The binder covered a mostly helical patch near the N-terminus of 5-formyltetrahydrofolate cyclo-ligase, an enzyme from the Terrabacteria group. On this surface, a few hydrophobic side chains lay among charged lysines and glutamates. The binder was a minibinder of 82 residues.

Target sequence: MNKELLREKYKLIRKSITEKNIKDNIIYNKVINDDIVKKCSTILIYASFKDEVDTLKLIKFFLQNKRVAVPKIENNNMNFYYIKSLEELKSGYFGILEPVSNDLVTDFSNCVCITPGICFDLNGNRIGYGKGFYDKFFNEVDIYKIGLCYKKCLVRKIDVNKFDKTVEKVITD

Starting binder sequence: QEKTVEEYIDEMIEIIEEGAEKSEEVEELLEALREMKENGADPDFDQLAEAMLEVLENGEISLEALKKLNSLADKMEEAAQQ

Modelled complex:
Amino acid sequence: MNKELLREKYKLIRKSITEKNIKDNIIYNKVINDDIVKKCSTILIYASFKDEVDTLKLIKFFLQNKRVAVPKIENNNMNFYYIKSLEELKSGYFGILEPVSNDLVTDFSNCVCITPGICFDLNGNRIGYGKGFYDKFFNEVDIYKIGLCYKKCLVRKIDVNKFDKTVEKVITD
Amino acid sequence: QEKTVEEYIDEMIEIIEEGAEKSEEVEELLEALREMKENGADPDFDQLAEAMLEVLENGEISLEALKKLNSLADKMEEAAQQ
């Protein structure tokens, strides 16, 4: 199936997810109990927007005993910045929360990246929002990647190209 | 210069009428949009997404039209929150 068609179809499927709060809580509990997540010192994590799997509760939880960093798009590049609280996230363009911190992440040892996607397959392939920021980042940085999606957004197979990067694990409700 | 929810609905209806095949599913989608325009105060975006999925699953709308509709629906949802 064409990647562009998958992207548009699964945007609609995600908007129509029922029992979102229950499903977000199931995913939350699986993430915080993951052995690799528990062992890492730093979590790189997106700030969820609209119908994405909720990450704001995860960010609040991780801030209690880990370093947490949130992405910001600057000059057509994605960088991660450490935050100390959710109050360091401010609405940017289109209402997407961005860190106001200048504390750039440059050491990716002992990190896990909680990775967004429109849909994932069972091999860890991902359809993103079409701008390629995560694929570019993962081509430059070697990091353990966990994708989050609702079970209904897990597909059988995504056709990939040579620059696409897989996540090591997909966590669903 | 911002468009209203009603103006976005009108644009979506136009795209569907120009680009989608005539069918029961397309008529249900158009009816959902007209109801949202008529009711105004609390649009049911979940219902809209479900109606659009039905049209897509039956192959009744092009990818180009779908991309435009998804973009307009996002803008409409944003406008409704103001």
């Amino acid at each position: 199936m064409n990647k562009e068609l998958l992207r548009e179809k699964y945007k609609l499927i995600r908007k129509s997810i029922t029992e979102k709060n229950i499903k977000d809580n199931i995913i939350y509990n699986k993430v915080i109990n993951d052995d690799i997540v528990k062992k890492c010192s730093t979590i790189l994590i997106y700030a969820s927007f609209k119908d994405e799997v909720d990450t704001l509760k995860l960010i609040k939880f991780f801030l209690q005993n880990k370093r947490v960093a949130v992405p910001k798009i600057e000059n057509n590049n994605m960088n991660f910045y450490y935050i100390k609280s959710l109050e360091e996230l401010k609405s940017g363009y289109f209402g997407i929360l961005e860190p106001v911190s200048n504390d750039l992440v440059t050491d990716f040892s002992n990190c896990v990246c909680i990775t967004p996607g429109i849909c994932f397959d069972l091999n860890g392939n991902r359809i993103g929002y079409g701008k390629g920021f995560y694929d570019k980042f993962f081509n430059e940085v070697d990091i353990y990647k966990i994708g989050l999606c609702y079970k209904k957004c897990l597909v059988r197979k995504i056709d990939v190209n040579k620059f696409d990067k897989t996540v090591e694990k997909v966590i669903t409700d | 210069q911002e468009k209203t929810v009603e103006e976005y609905i009108d644009e979506m209806i136009e795209i569907i009428e120009e680009g989608a095949e005539k069918s029961e599913e397309v008529e249900e989608l158009l009816e959902a949009l007209r109801e949202m325009k008529e009711n105004g105060a609390d649009p049911d975006f979940d219902q809209l997404a479900e109606a659009m999925l039905e049209v897509l699953e039956n192959g009744e709308i092009s990818l180009e039209a779908l991309k435009k509709l998804n973009s307009l629906a996002d803008k409409m949802e944003e406008a409704a929150q103001q």

At the start, binder helix 3 lay against target K9, L12, I13, K15 and S16, while helix 4 met target E4, L5, E8, L12 and K15. Each new design was made from the best one so far, called the working design, and compared with it. All structures and binding effects described here were predicted by a model, and none is an experimental result.

## Design 1: L56W/K67M

Predicted affinity decreased with L56W/K67M. Binder L56 in helix 3 had packed against target K9, and K67 in helix 4 had lain against target E4 and E8, forming a salt bridge with E4. The variant could not be placed reliably on the target. Tryptophan's bulk or the loss of the lysine's charge could have been responsible.

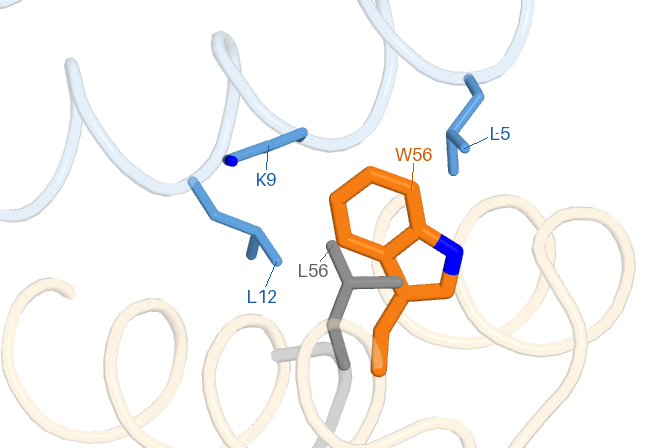
L56W is overlaid on the earlier pose near target L5, K9 and L12, with the old side chain gray, the new one orange and target residues blue. Dashes in these pictures mark polar contacts in a single prediction; the text follows the consensus of the predictions, so the two can differ.

## Design 2: A49V/L56H

With A49V/L56H, computed binding went down. In helix 3, binder A49 had rested on target K15 and L56 on target K9, and the model now settled on no clear arrangement. Valine branches close to the backbone and suits helices less well than alanine, while histidine puts a polar ring in place of leucine. Their effects could not be separated.

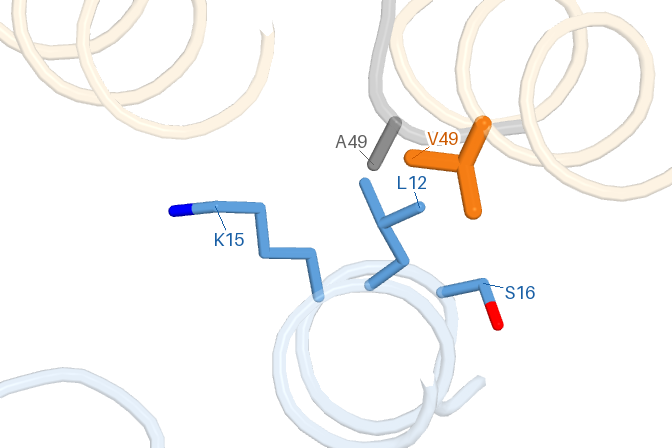
A49V is shown beside target L12, K15 and S16.

## Design 3: N70D

N70D was predicted to be harmful. Binder N70 in helix 4 had hydrogen-bonded to target E8, including its backbone, and packed against L12. The variant's position on the target was uncertain. Aspartate has nearly the same shape as asparagine but lacks its hydrogen-bond donor and carries a negative charge, probably a poor match for the nearby glutamate.

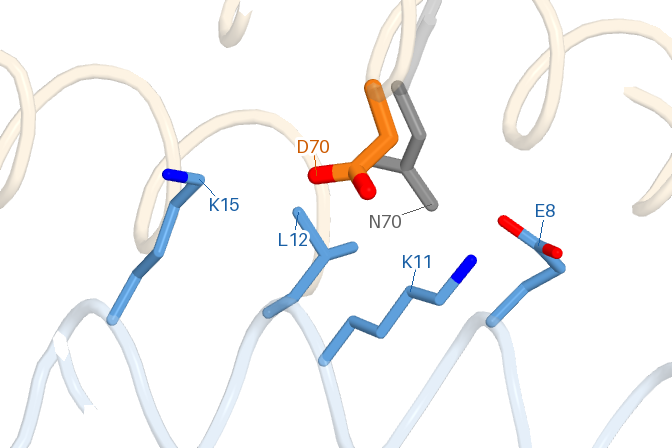
N70D is overlaid on the earlier pose with target E8, K11, L12 and K15.

## Design 4: E50F

The replacement E50F was computed to be unfavorable. Binder E50 in helix 3 had leaned on target S16, and no dependable complex emerged with phenylalanine. A small polar serine may have offered too little surface to bury an aromatic ring.

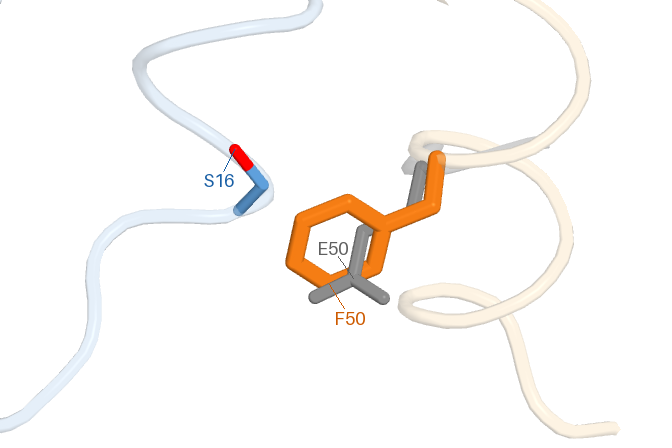
E50F is shown next to target S16.

## Design 5: D46Q

D46Q brought a large increase in predicted affinity and became the working design. Binder D46 in helix 3 had only grazed target K15, and Q46 made no consistent contact with the target. Elsewhere, binder L63 gained packing against target E8.

These contacts did not explain so large a gain. Glutamine is neutral and favors helices more than aspartate does, so it may have helped indirectly by steadying helix 3. In this model the binder also sat somewhat differently, with L56 against target L12 and I13, and L53 against I13 and K152.

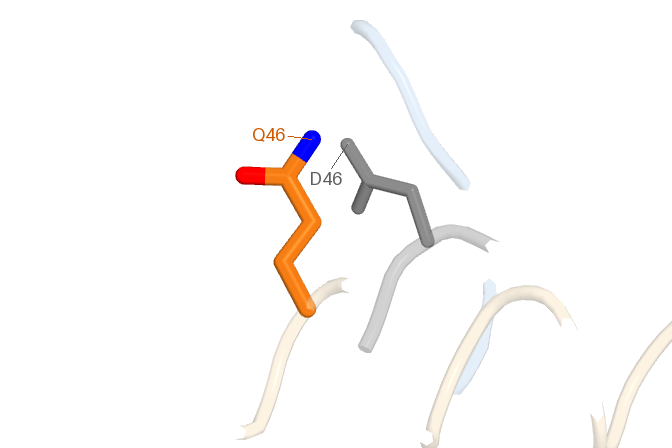
D46Q is shown with the old binder overlaid on the new pose and no target residue near enough to draw.

## Design 6: A49N

Computed binding went down sharply with A49N. Binder A49 had been only lightly in touch with target S16, yet the asparagine variant had no well-defined placement. Losing so faint a contact hardly accounted for the drop, though asparagine's low helix propensity may have contributed.

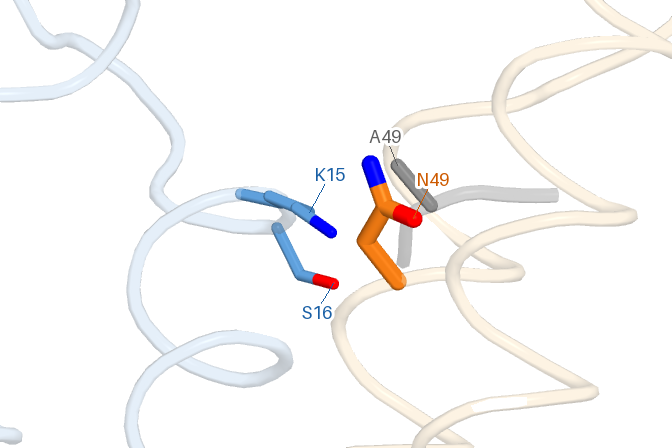
A49N is overlaid on the earlier pose near target K15 and S16.

## Design 7: L56Q/L66E

The pair L56Q/L66E was predicted to be very harmful. Binder L56 had covered target L12 and I13, and L66 in helix 4 had packed against target L5, E8 and K9. The binder moved to a different pose, in which Q56 packed against and hydrogen-bonded to target Y93, while E66 just brushed it. Making both leucines polar probably removed much of the hydrophobic surface that had held the binder at its original site.

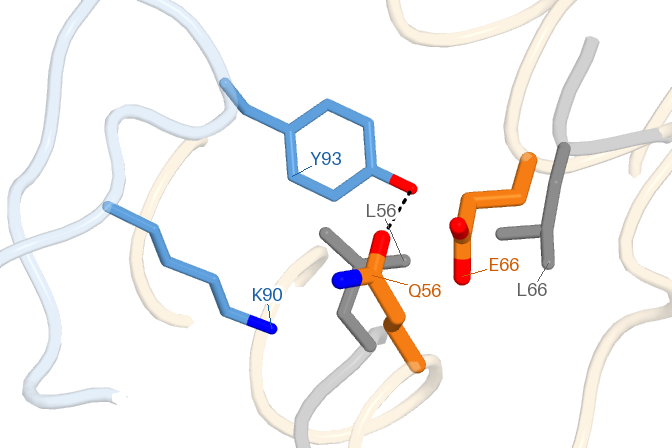
L56Q/L66E is shown near target K90 and Y93, with the old binder overlaid on the new pose.

## Design 8: L53Y/L63Q

Predicted affinity decreased steeply for L53Y/L63Q. Binder L53 in helix 3 had contacted target I13 and K152, and L63 in helix 4 had lain across target E4, L5 and E8. The model found no convincing fit for the variant. Tyrosine may have crowded its site, or glutamine may have covered L5 poorly, but neither was tested alone.

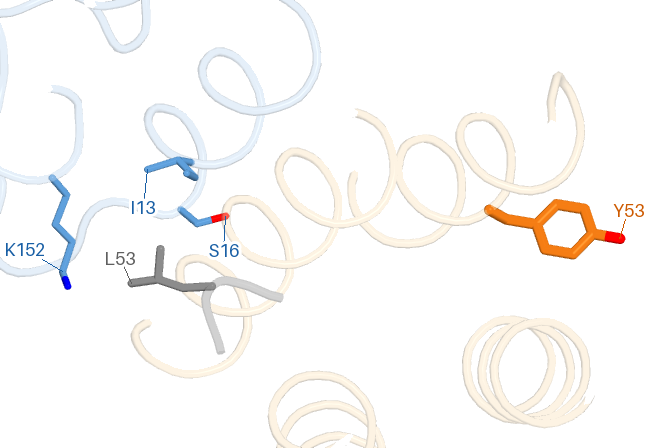
L53Y is overlaid on the earlier pose with target I13, S16 and K152.

## Design 9: L66Y

L66Y was computed to be strongly unfavorable. Binder L66 had fitted against target L5, E8 and K9, where leucine could cover the nonpolar stems of the charged side chains. With tyrosine, the docking was unresolved, suggesting that a long, rigid ring did not fit between the helices.

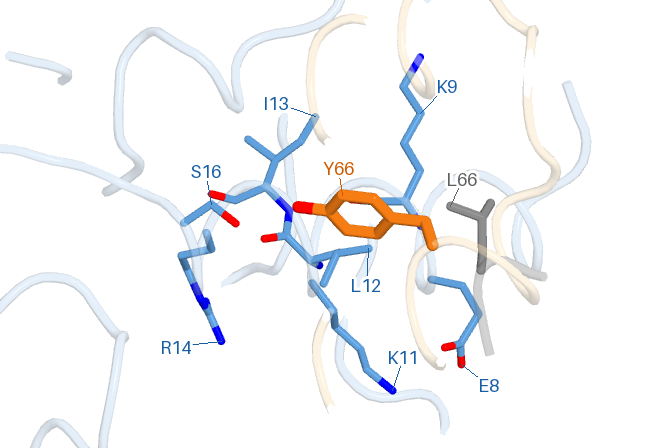
L66Y is overlaid on the earlier pose beside the target stretch that includes E8, K9, L12 and I13.

## Design 10: E50P/D74V

For E50P/D74V, computed binding went down by a wide margin. Binder E50 had scarcely reached target T18, whereas D74 in helix 4 had formed a salt bridge with target K15. No trustworthy pose remained. Proline tends to disrupt helices and valine cannot pair with a charge, so either replacement could have done the damage.

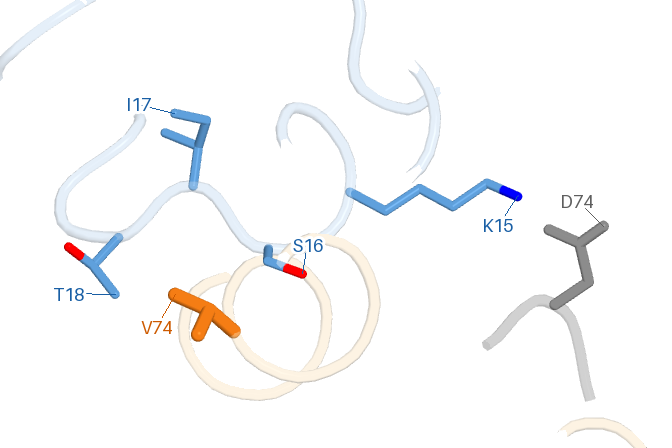
D74V is overlaid on the earlier pose near target K15, S16, I17 and T18.

## Design 11: L53V

Predicted affinity decreased with L53V. Binder L53 had packed against target I13 and K152, while V53 kept I13 and met L12 instead of K152. Binder Q46 also gained a hydrogen bond to the backbone of target I17, but this did not compensate. Valine preserved the hydrophobic character of the position, yet apparently lacked leucine's reach.

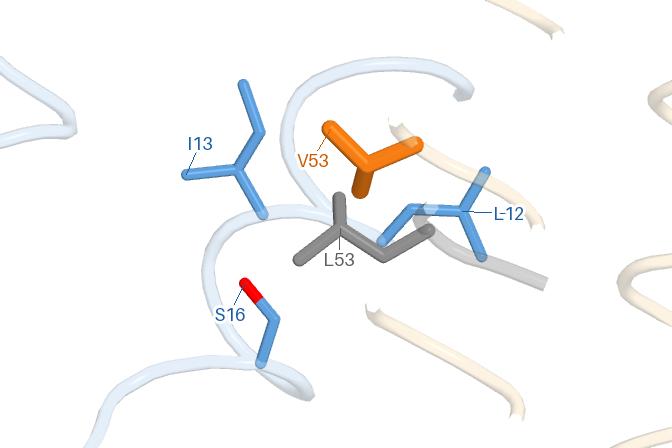
L53V is shown with target L12, I13 and S16, with the old binder overlaid on the new pose.

## Design 12: A73L

A73L was predicted to be helpful and was carried forward with Q46. Binder A73 in helix 4 had only skimmed target L12 and K15, whereas L73 packed against K15. The longer side chain probably filled spare room along the lysine's hydrocarbon stem. Elsewhere, binder E57 gained a salt bridge with target K9, and L63 lost its packing on target E8.

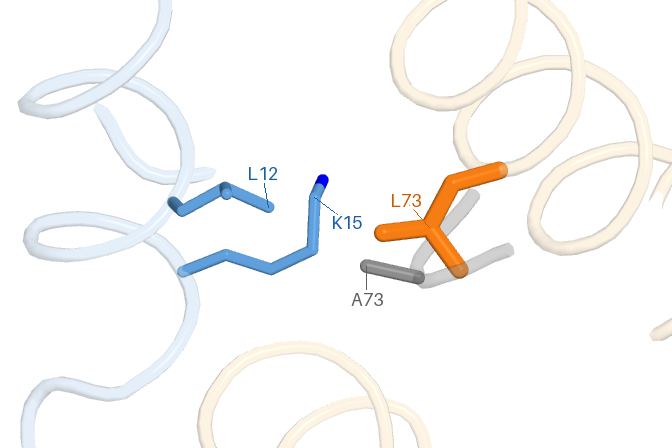
A73L is shown beside target L12 and K15.

## Design 13: A49Q/L73W

Computed binding went up with A49Q/L73W, and both replacements entered the working design. Binder A49 had packed against target K15 and S16. Q49 hydrogen-bonded to the backbone of K15 and packed against S16 and T18, at the end of the target helix. Glutamine is longer and more at home in a helix than the asparagine tried earlier, which may explain why it was accommodated.

Binder W73 spread over both target L12 and K15, where leucine had covered K15 alone. Around these replacements, binder M52 and L53 gained contact with target S16, and L53 with K152. Binder Q46 lost its packing on target S16, L53 on L12 and L56 on K9. The improvement could not be credited to either replacement alone.

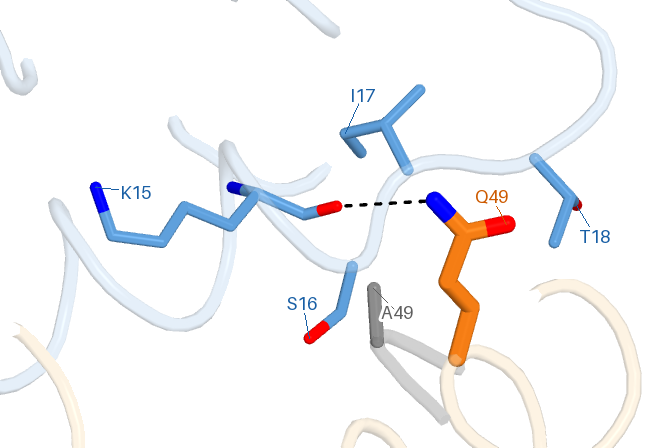
A49Q is shown with target K15, S16, I17 and T18, with the old binder overlaid on the new pose.

## Design 14: I61M

I61M left predicted affinity essentially unchanged and was not kept. Binder position 61 lay in the loop between helices 3 and 4, where isoleucine and methionine alike made only glancing contact with target L5. Exchanging one hydrophobic side chain for another at this edge seemed to matter little.

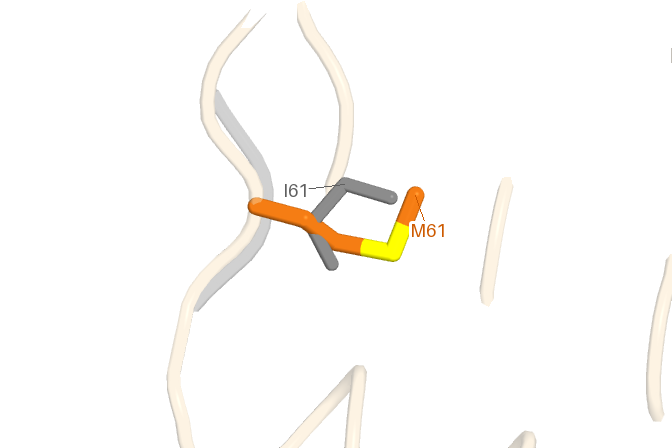
I61M is shown with no target residue close enough to draw.

## Design 15: L56D/N70M

L56D/N70M caused a large decrease in predicted affinity. Binder L56 had packed against target L12 and I13, with a backbone hydrogen bond to K9. Binder N70 had hydrogen-bonded to target E8 and the backbones of E8 and L12, while packing against K11, L12 and K15. The variant could not be positioned with any certainty. Aspartate would put a charge against hydrophobic residues, and methionine could not reproduce the amide's bonds, so both were plausible causes.

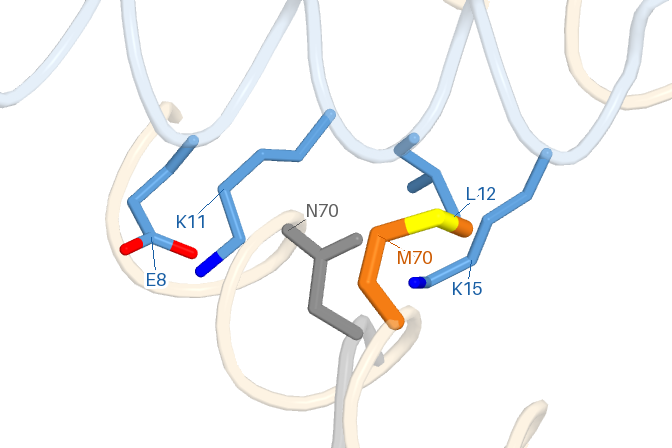
N70M is overlaid on the earlier pose with target E8, K11, L12 and K15.

## Design 16: E78D

E78D was predicted to be harmless but no real help, so the working design retained glutamate. Binder E78 in helix 4 had no lasting target contact, and D78 came only fleetingly near target K50. Shortening this peripheral side chain preserved its charge and apparently disturbed little.

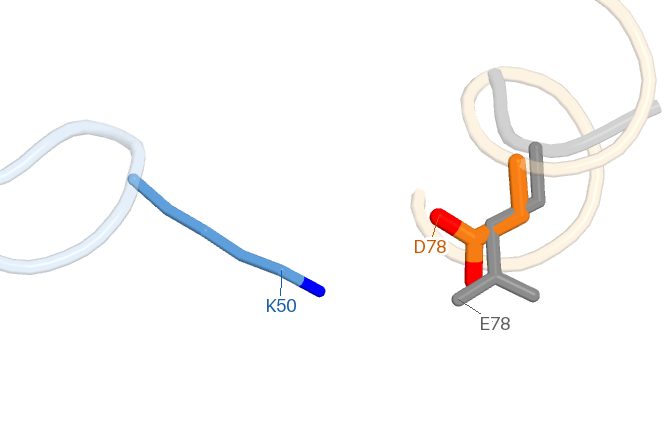
E78D is shown near target K50.

## Design 17: N70S

Computed binding went down with N70S. Binder S70 still packed against target L12, but lost asparagine's hydrogen bonds and its contacts with K11 and K15. Binder L66 gained packing on target L12, while M52 and W73 lost theirs. Serine was probably too short to make the same bonds. Together with N70D, this suggested that the position needed both the length and the donor group of asparagine.

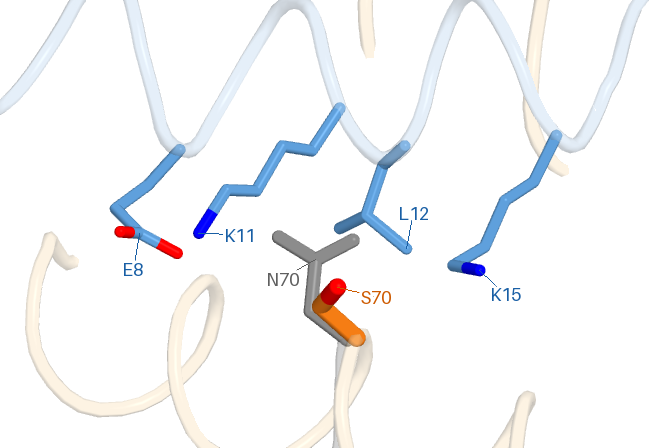
N70S is shown with target E8, K11, L12 and K15.

## What the predictions favored

The best overall was design 13, which differed from the start by D46Q/A49Q/A73W. Its predicted binding was far better than that of the starting binder, and its interface was modelled with confidence.

Final binder sequence: QEKTVEEYIDEMIEIIEEGAEKSEEVEELLEALREMKENGADPDFQQLQEAMLEVLENGEISLEALKKLNSLWDKMEEAAQQ

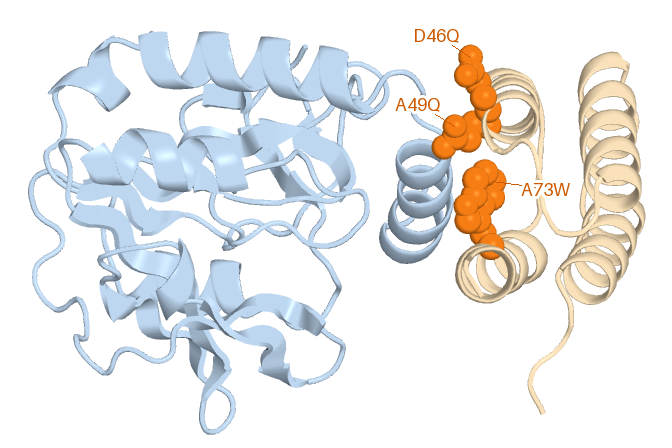
The final complex is shown with the target pale blue, the binder pale orange and the side chains that differ from the start as orange spheres.

The predictions favored a hydrophobic cover over target L12 and I13, supplied by binder M52, L53, L56, L69 and W73. Binder L63 and L66 extended this cover toward target L5 and the stems of E4, E8 and K9. Leucine was the preferred side chain among those tried at binder positions 53, 56, 63 and 66, although 56 and 63 were changed only in pairs. Position 73 had room for a large nonpolar group against target K15.

Among polar contacts, the models favored asparagine at binder position 70, bonded to target E8 and the helix backbone. Glutamine was favored at 46 and, in combination with W73, at 49. Salt bridges bordered the final interface, joining binder K67 to target E4, D74 to K15 and E57 to K152, though none was tested in isolation.

The predictions argued against an acidic or shorter side chain at binder position 70, valine at 53, asparagine at 49 and the aromatic rings tried at 50 and 66. Every design that put a polar or bulky group in place of an interface leucine also fared worse. Conservative replacements at the peripheral positions 61 and 78 made little computed difference.